The target is the ribonuclease VapC from Bacteroidota: MDGSRLLVDTNIILYALKGDNALTDLIDGQELFISFVTRIELLSFPKIDAAGIELIERFLQQVPVVESSPVINADAIYLRRKSGLEVPDAIIAASARFLGVRLMTADKDFKKVEEELDLLLYTK

The starting design is a minibinder of 65 residues: GPLTAREAGDLAYEEAMREFREENGLNEDYTEEDLDDPELFSKFFTKYLKKIAKYGKDFLDEMFQ

Folding the sequences together gives this model.
């Protein structure tokens, strides 16, 4: 319950920011991580403006980010070759594996690697 | 009038930190700089997310269309 470690993908952050209270209650008390890919995605939506960037940047300063590394990149290559995941998703999965933590996502494509990591699939 | 993004972020932080202090028996001097404990940080962060969703809704709804 408390003290669990959880890497969340971009869609989980988006749902929380849109006010999905059931989701935020589910992650309450857990130590949250994101991949550097998720940071890029959150700050690069086509309709984002200076106000949105400021708001999201302020929020992201509080979240530990798993950076790119040769180990993570090699694992992402393995996962993509094995499963056909898109590159961003393969990096996200490799990041969770690197930390040894559960991956929480709303993207059913991650079922392709459910035997390779601890997967929590959130359905709205 | 409507909130700016800075005002929304400030309100979200201030309200989340106030509630976090009350729930954890912390005094008014406690700030984010004191959040060294990952579990305490996580509890604060969840509150902050909820407040960002509350006060930032107008900016976020438009951005994620």
């Amino acid at each position: 319950m408390d003290g669990s470690r959880l890497l969340v993908d971009t869609n989980i952050i988006l749902y929380a920011l849109k006010g999905d209270n059931a989701l935020t209650d589910l992650i309450d008390g857990q130590e949250l991580f994101i991949s550097f890919v998720t940071r890029i995605e959150l700050l690069s939506f086509p309709k984002i403006d200076a106000a949105g960037i400021e708001l999201i940047e302020r929020f992201l300063q509080q979240v530990p980010v798993v950076e790119s590394s040769p180990v993570i990149n090699a694992d992402a290559i393995y996962l993509r070759r094995k499963s056909g995941l898109e590159v961003p998703d393969a990096i996200i999965a490799a990041s969770a594996r690197f930390l040894g933590v559960r991956l929480m996502t709303a993207d059913k494509d991650f079922k392709k690697v459910e035997e390779e990591l601890d997967l929590l699939l959130y359905t709205k | 009038g409507p909130l700016t993004a800075r005002e929304a972020g400030d309100l979200a932080y201030e309200e989340a930190m106030r509630e976090f202090r009350e729930e954890n028996g912390l005094n008014e001097d406690y700030t984010e700089e004191d959040l060294d404990d990952p579990e305490l940080f996580s509890k604060f962060f969840t509150k902050y997310l909820k407040k960002i969703a509350k006060y930032g809704k107008d900016f976020l709804d438009e951005m994620f269309q």

The site centers on a hydrophobic patch of the target's helices, formed by L17, L55 and F59 and bordered by polar residues such as D25, D28, E54 and R58. The binder's second helix lies across the patch, while its first helix meets the edge near E54 and R58. All structures, and all gains, losses and ties described here, are computed rather than measured. Each variant is built on and compared with the incumbent, the best design so far.

The first variant, F59E, replaces a binder ring that rests on target A51. The predicted effect is negative, and the starting design stays. No reliable complex emerges, plausibly because a carboxylate is a poor replacement at a nonpolar contact.

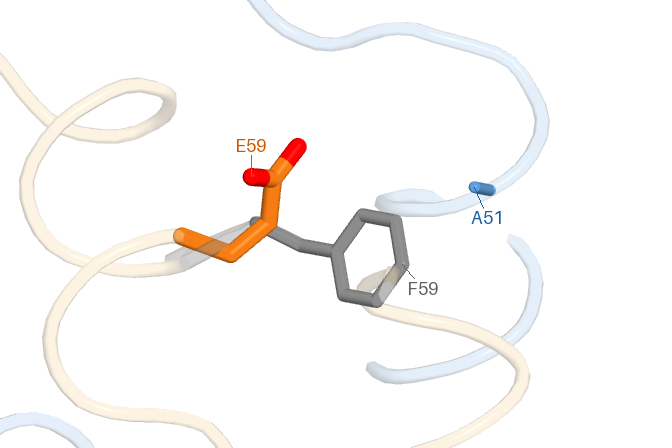
F59E near target A51, with the old side chain in gray, the new one in orange and target residues in blue. In every panel, a dashed line is a polar contact in that particular model; the text follows the consensus of the predictions, so the two can differ.

K50R changes a lysine that lies against target T24 and forms a salt bridge with D25. Here the predicted effect is positive, and the variant becomes the incumbent. Arginine keeps both interactions and adds a hydrogen bond to T24, suggesting that its broad guanidinium group can serve both neighbors.

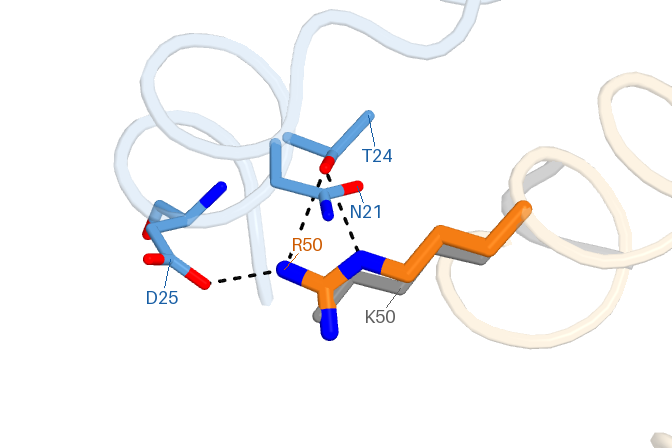
K50R with target N21, T24 and D25.

In the first helix, A5P replaces an alanine touching target A51. The prediction is negative. Proline still meets A51, but binder F59 loses that contact, and binder L60 and M63 leave target I56. The rigid ring may disturb how the helices sit in this background.

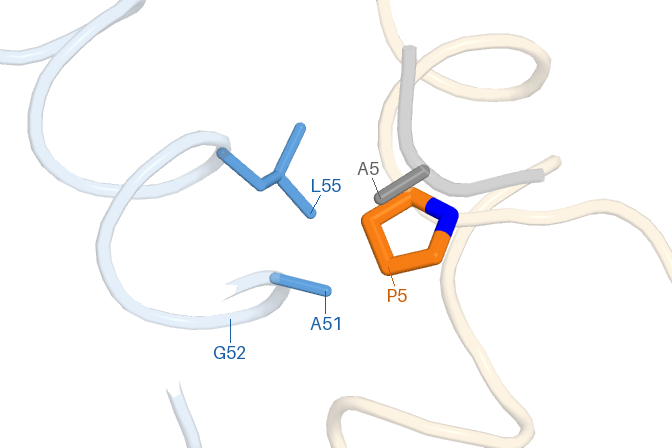
A5P with target A51, G52 and L55.

L49P alters a second-helix leucine that contacts target F59. A strongly negative effect is predicted, with no dependable binding mode. Proline lacks a backbone amide hydrogen, so it probably distorts the helix while also removing a hydrophobic contact.

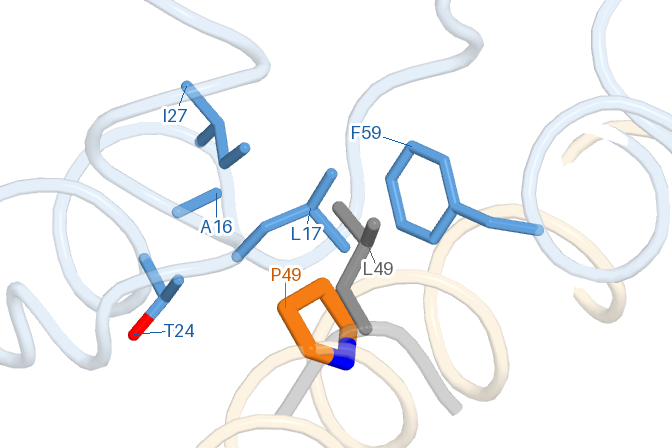
L49P with target A16, L17, T24, I27 and F59.

Binder T46 sits against target T24 and D28, and T46K swaps it for lysine. The predicted effect is strongly negative, and the complex cannot be placed with confidence. Despite the acid nearby, this position may have too little room for a long side chain.

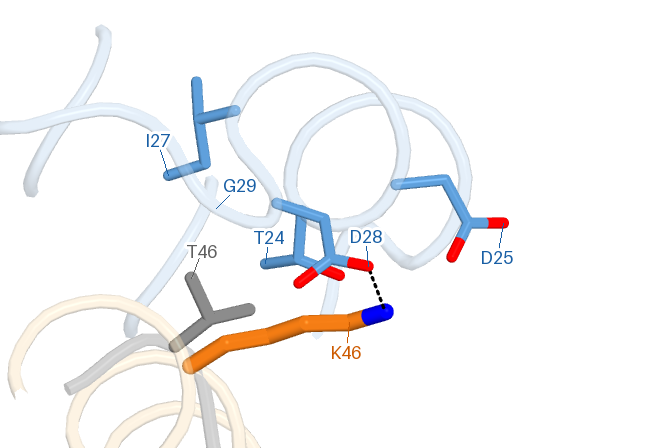
T46K with target T24, D25, I27, D28 and G29.

L60I exchanges a leucine touching target L17, L55 and I56 for its isomer. This is predicted to be negative. Isoleucine contacts L17 and K18 but neither L55 nor I56, so branching closer to the backbone seems to fit this patch less well.

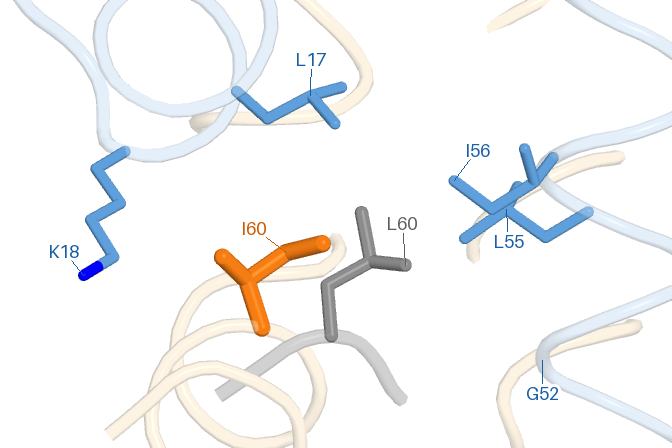
L60I with target L17, K18, G52, L55 and I56.

The next variant is S42N/G56L. Binder S42 lies against target G29 and Q30 and hydrogen-bonds to the backbone of Q30 and E31, while binder G56 only grazes target L55. Together the substitutions have a negative predicted effect and leave the binder's placement uncertain. Either larger side chain could crowd the interface, and their effects cannot be separated.

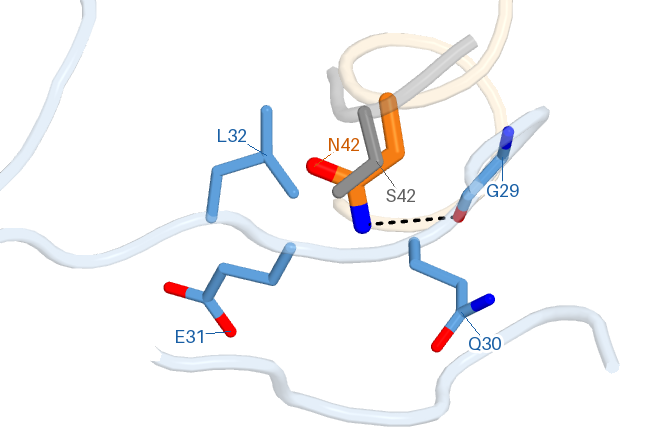
S42N with target G29, Q30, E31 and L32.

R6E reverses the charge of a residue that, in the incumbent, makes only marginal contact with target E54 and R58. The predicted effect is positive, and E6 is retained. The new hydrogen bond to R58 involves backbone, but removing a positive charge beside that arginine may also help.

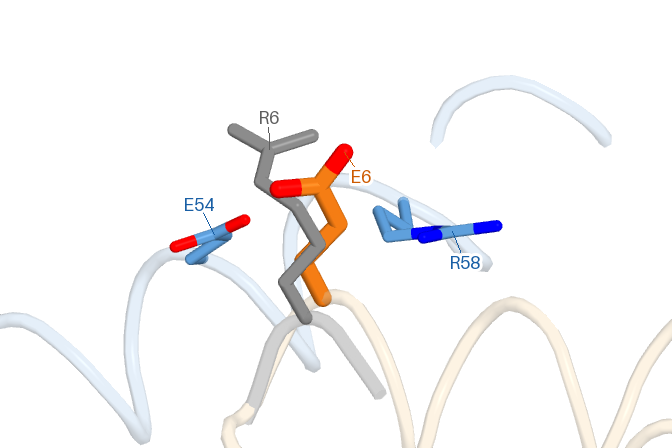
R6E with target E54 and R58.

I52F puts a ring in place of an isoleucine touching target L17. The result is a negative prediction. Phenylalanine reaches target L17, L55 and F59, yet binder E6 loses its hydrogen bond to R58, and binder E39 and K43 lose contacts with target loops. In this background, the local gain may come at the expense of the edges.

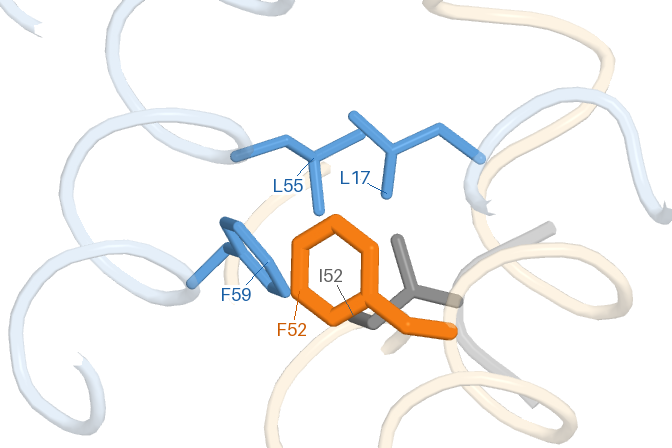
I52F with target L17, L55 and F59.

A53M lengthens a small side chain facing target L17. Its predicted effect is strongly negative, and no trustworthy arrangement of the two chains is found. The helix probably passes too close to the target here to accommodate methionine.

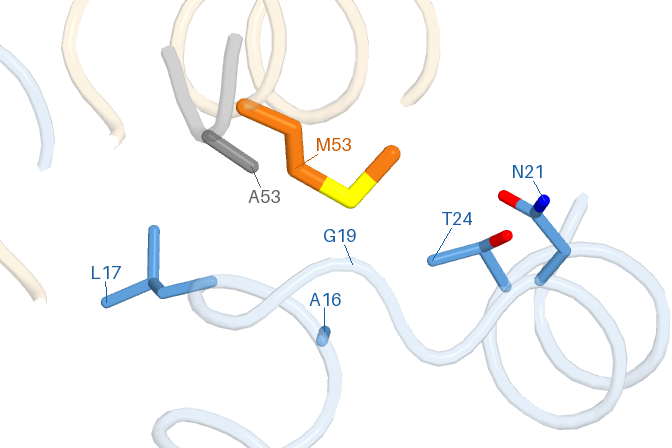
A53M with target A16, L17, G19, N21 and T24.

G9D/M63I changes a glycine that skims target L55 and R58, and a methionine that contacts target F45, I48 and I56. The prediction is positive, and both substitutions enter the incumbent. D9 forms a salt bridge with R58 as binder D10 loses its own, while I63 keeps F45 and I48. Aspartate may be better placed at position 9, although neither substitution can be credited alone.

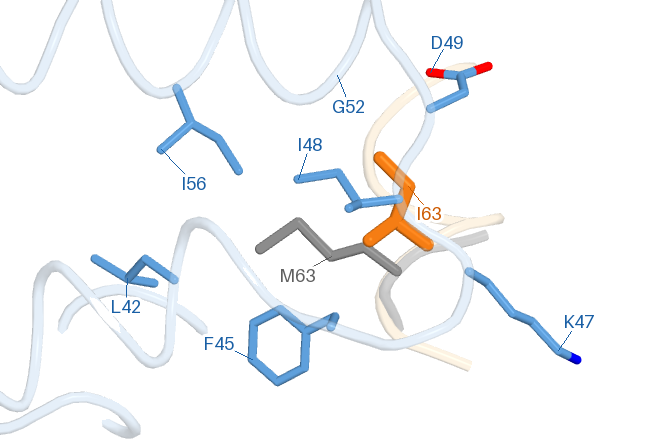
M63I with target L42, F45, K47, I48, D49, G52 and I56.

I52F now returns, in an incumbent whose isoleucine touches target L55 and F59. This time the predicted effect is positive, and F52 is carried forward. The ring again spans L17, L55 and F59, while binder S42 gains a hydrogen bond to the backbone of target E31. The ring's partners are the same as before, so the reversal probably reflects how G9D/M63I has changed the surrounding fit.

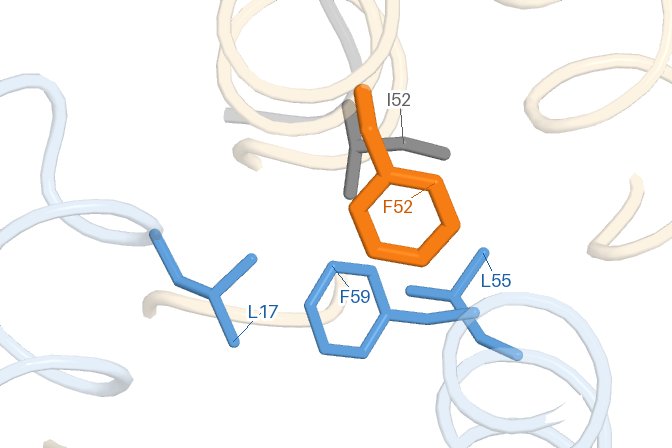
I52F with target L17, L55 and F59.

E39R reverses the charge of a glutamate resting on target G3. The effect is predicted to be strongly negative. Arginine only brushes target D2, G3 and G29, and binder T46 loses its hydrogen bond to D28, while binder E6 and Y48 also lose contacts. These losses hint at a shift of the whole binder but do not explain its cause.

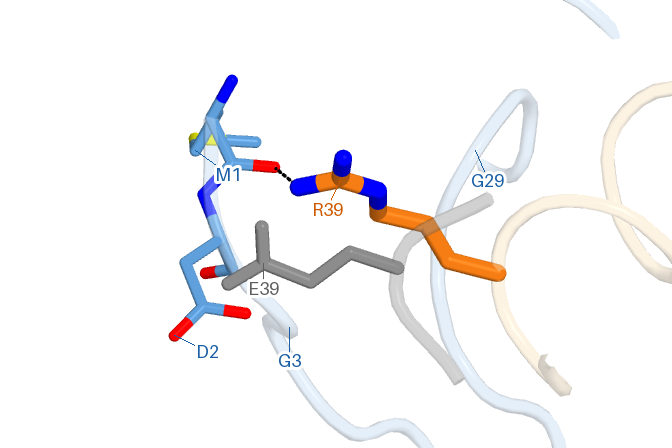
E39R with target M1, D2, G3 and G29.

T46S removes a methyl group from the threonine that touches target T24 and D28 and hydrogen-bonds to D28. The predicted effect is negative. Serine keeps that bond and adds another to the backbone of G29, but its contact with T24 disappears, as do binder L49's contact and R50's hydrogen bond with that residue. Taken with T46K, this suggests a space closely matched to threonine.

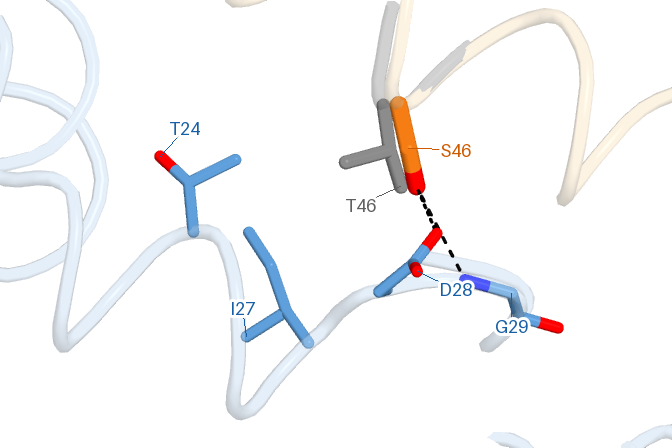
T46S with target T24, I27, D28 and G29.

A5P/Y13K replaces an alanine that now lies against target E54 and L55, and a tyrosine at the fringe of target Q62. The pair earns a positive prediction and becomes the incumbent. P5 contacts A51 as well as E54 and L55, while K13 remains peripheral. Since A5P alone was unfavorable earlier, the gain could come from the changed background, from Y13K, or from both.

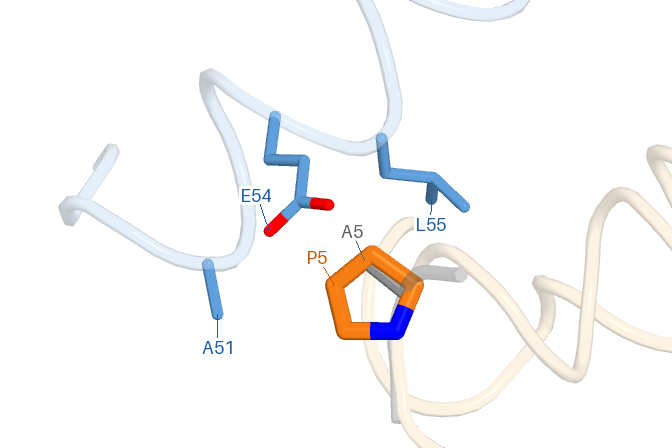
A5P with target A51, E54 and L55.

F45A removes a binder ring that contacts target L32, F59, Q62 and V63. The predicted effect is neutral, and the incumbent keeps its phenylalanine. Alanine still touches L32 and V63. The contacts do not explain why losing the others costs so little, but the ring appears dispensable here.

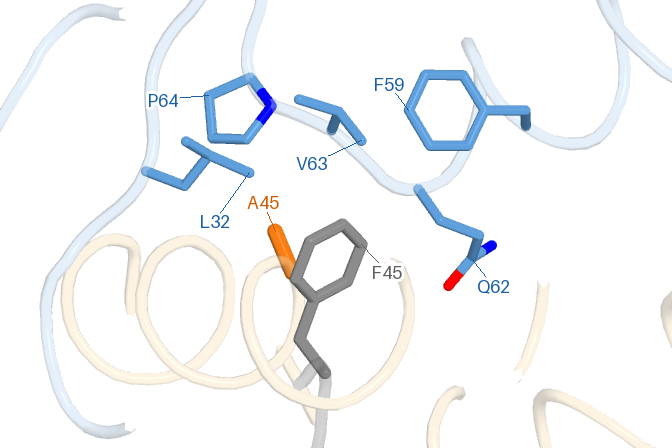
F45A with target L32, F59, Q62, V63 and P64.

K13H changes the lysine that scarcely reaches target Q62. The prediction is essentially unchanged, so K13 stays. Histidine is just as remote from the target, which probably explains why either residue serves.

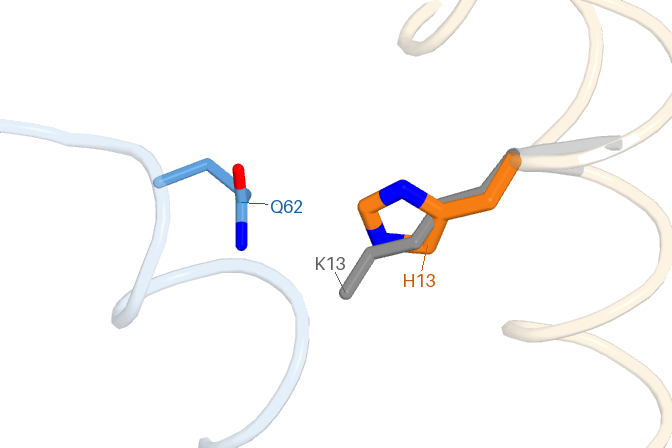
K13H with target Q62.

The best design overall carries A5P/R6E/G9D/Y13K/K50R/I52F/M63I. It is predicted to be far better than the start, with a confidently modelled interface, and its sequence is: GPLTPEEADDLAKEEAMREFREENGLNEDYTEEDLDDPELFSKFFTKYLRKFAKYGKDFLDEIFQ

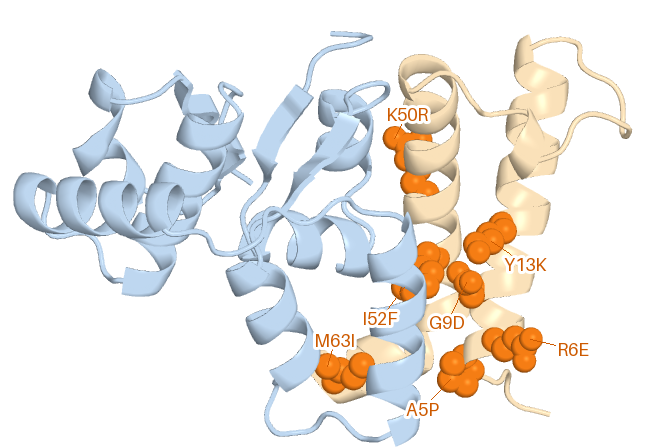
The final complex, with the target in pale blue, the binder in pale orange and side chains that differ from the start as orange spheres.

Against this target, the predictions favor an unbroken second helix with a well-fitted hydrophobic face. Binder L49, F52, A53, F59 and L60 cover the patch around target L17, L55 and F59, and binder I63 and F64 extend it toward target F45. Shape matters: leucine is preferred to isoleucine at binder position 60, position 53 favors a small residue, and phenylalanine at 52 helps only in a suitable background. Binder positions 13 and 45 are more tolerant.

At the edges, the predictions favor binder R50 beside target T24 and D25, and binder T46 against target T24 and D28. They also favor acidic residues at binder positions 6 and 9 facing target R58, although D9 was only tested with M63I. The binder substitutions to avoid are proline at 49, glutamate at 59, arginine at 39, long side chains at 46 or 53, and enlarging 42 and 56 together. An acidic target residue nearby is not reason enough to introduce a positive charge, since the side chain must also fit.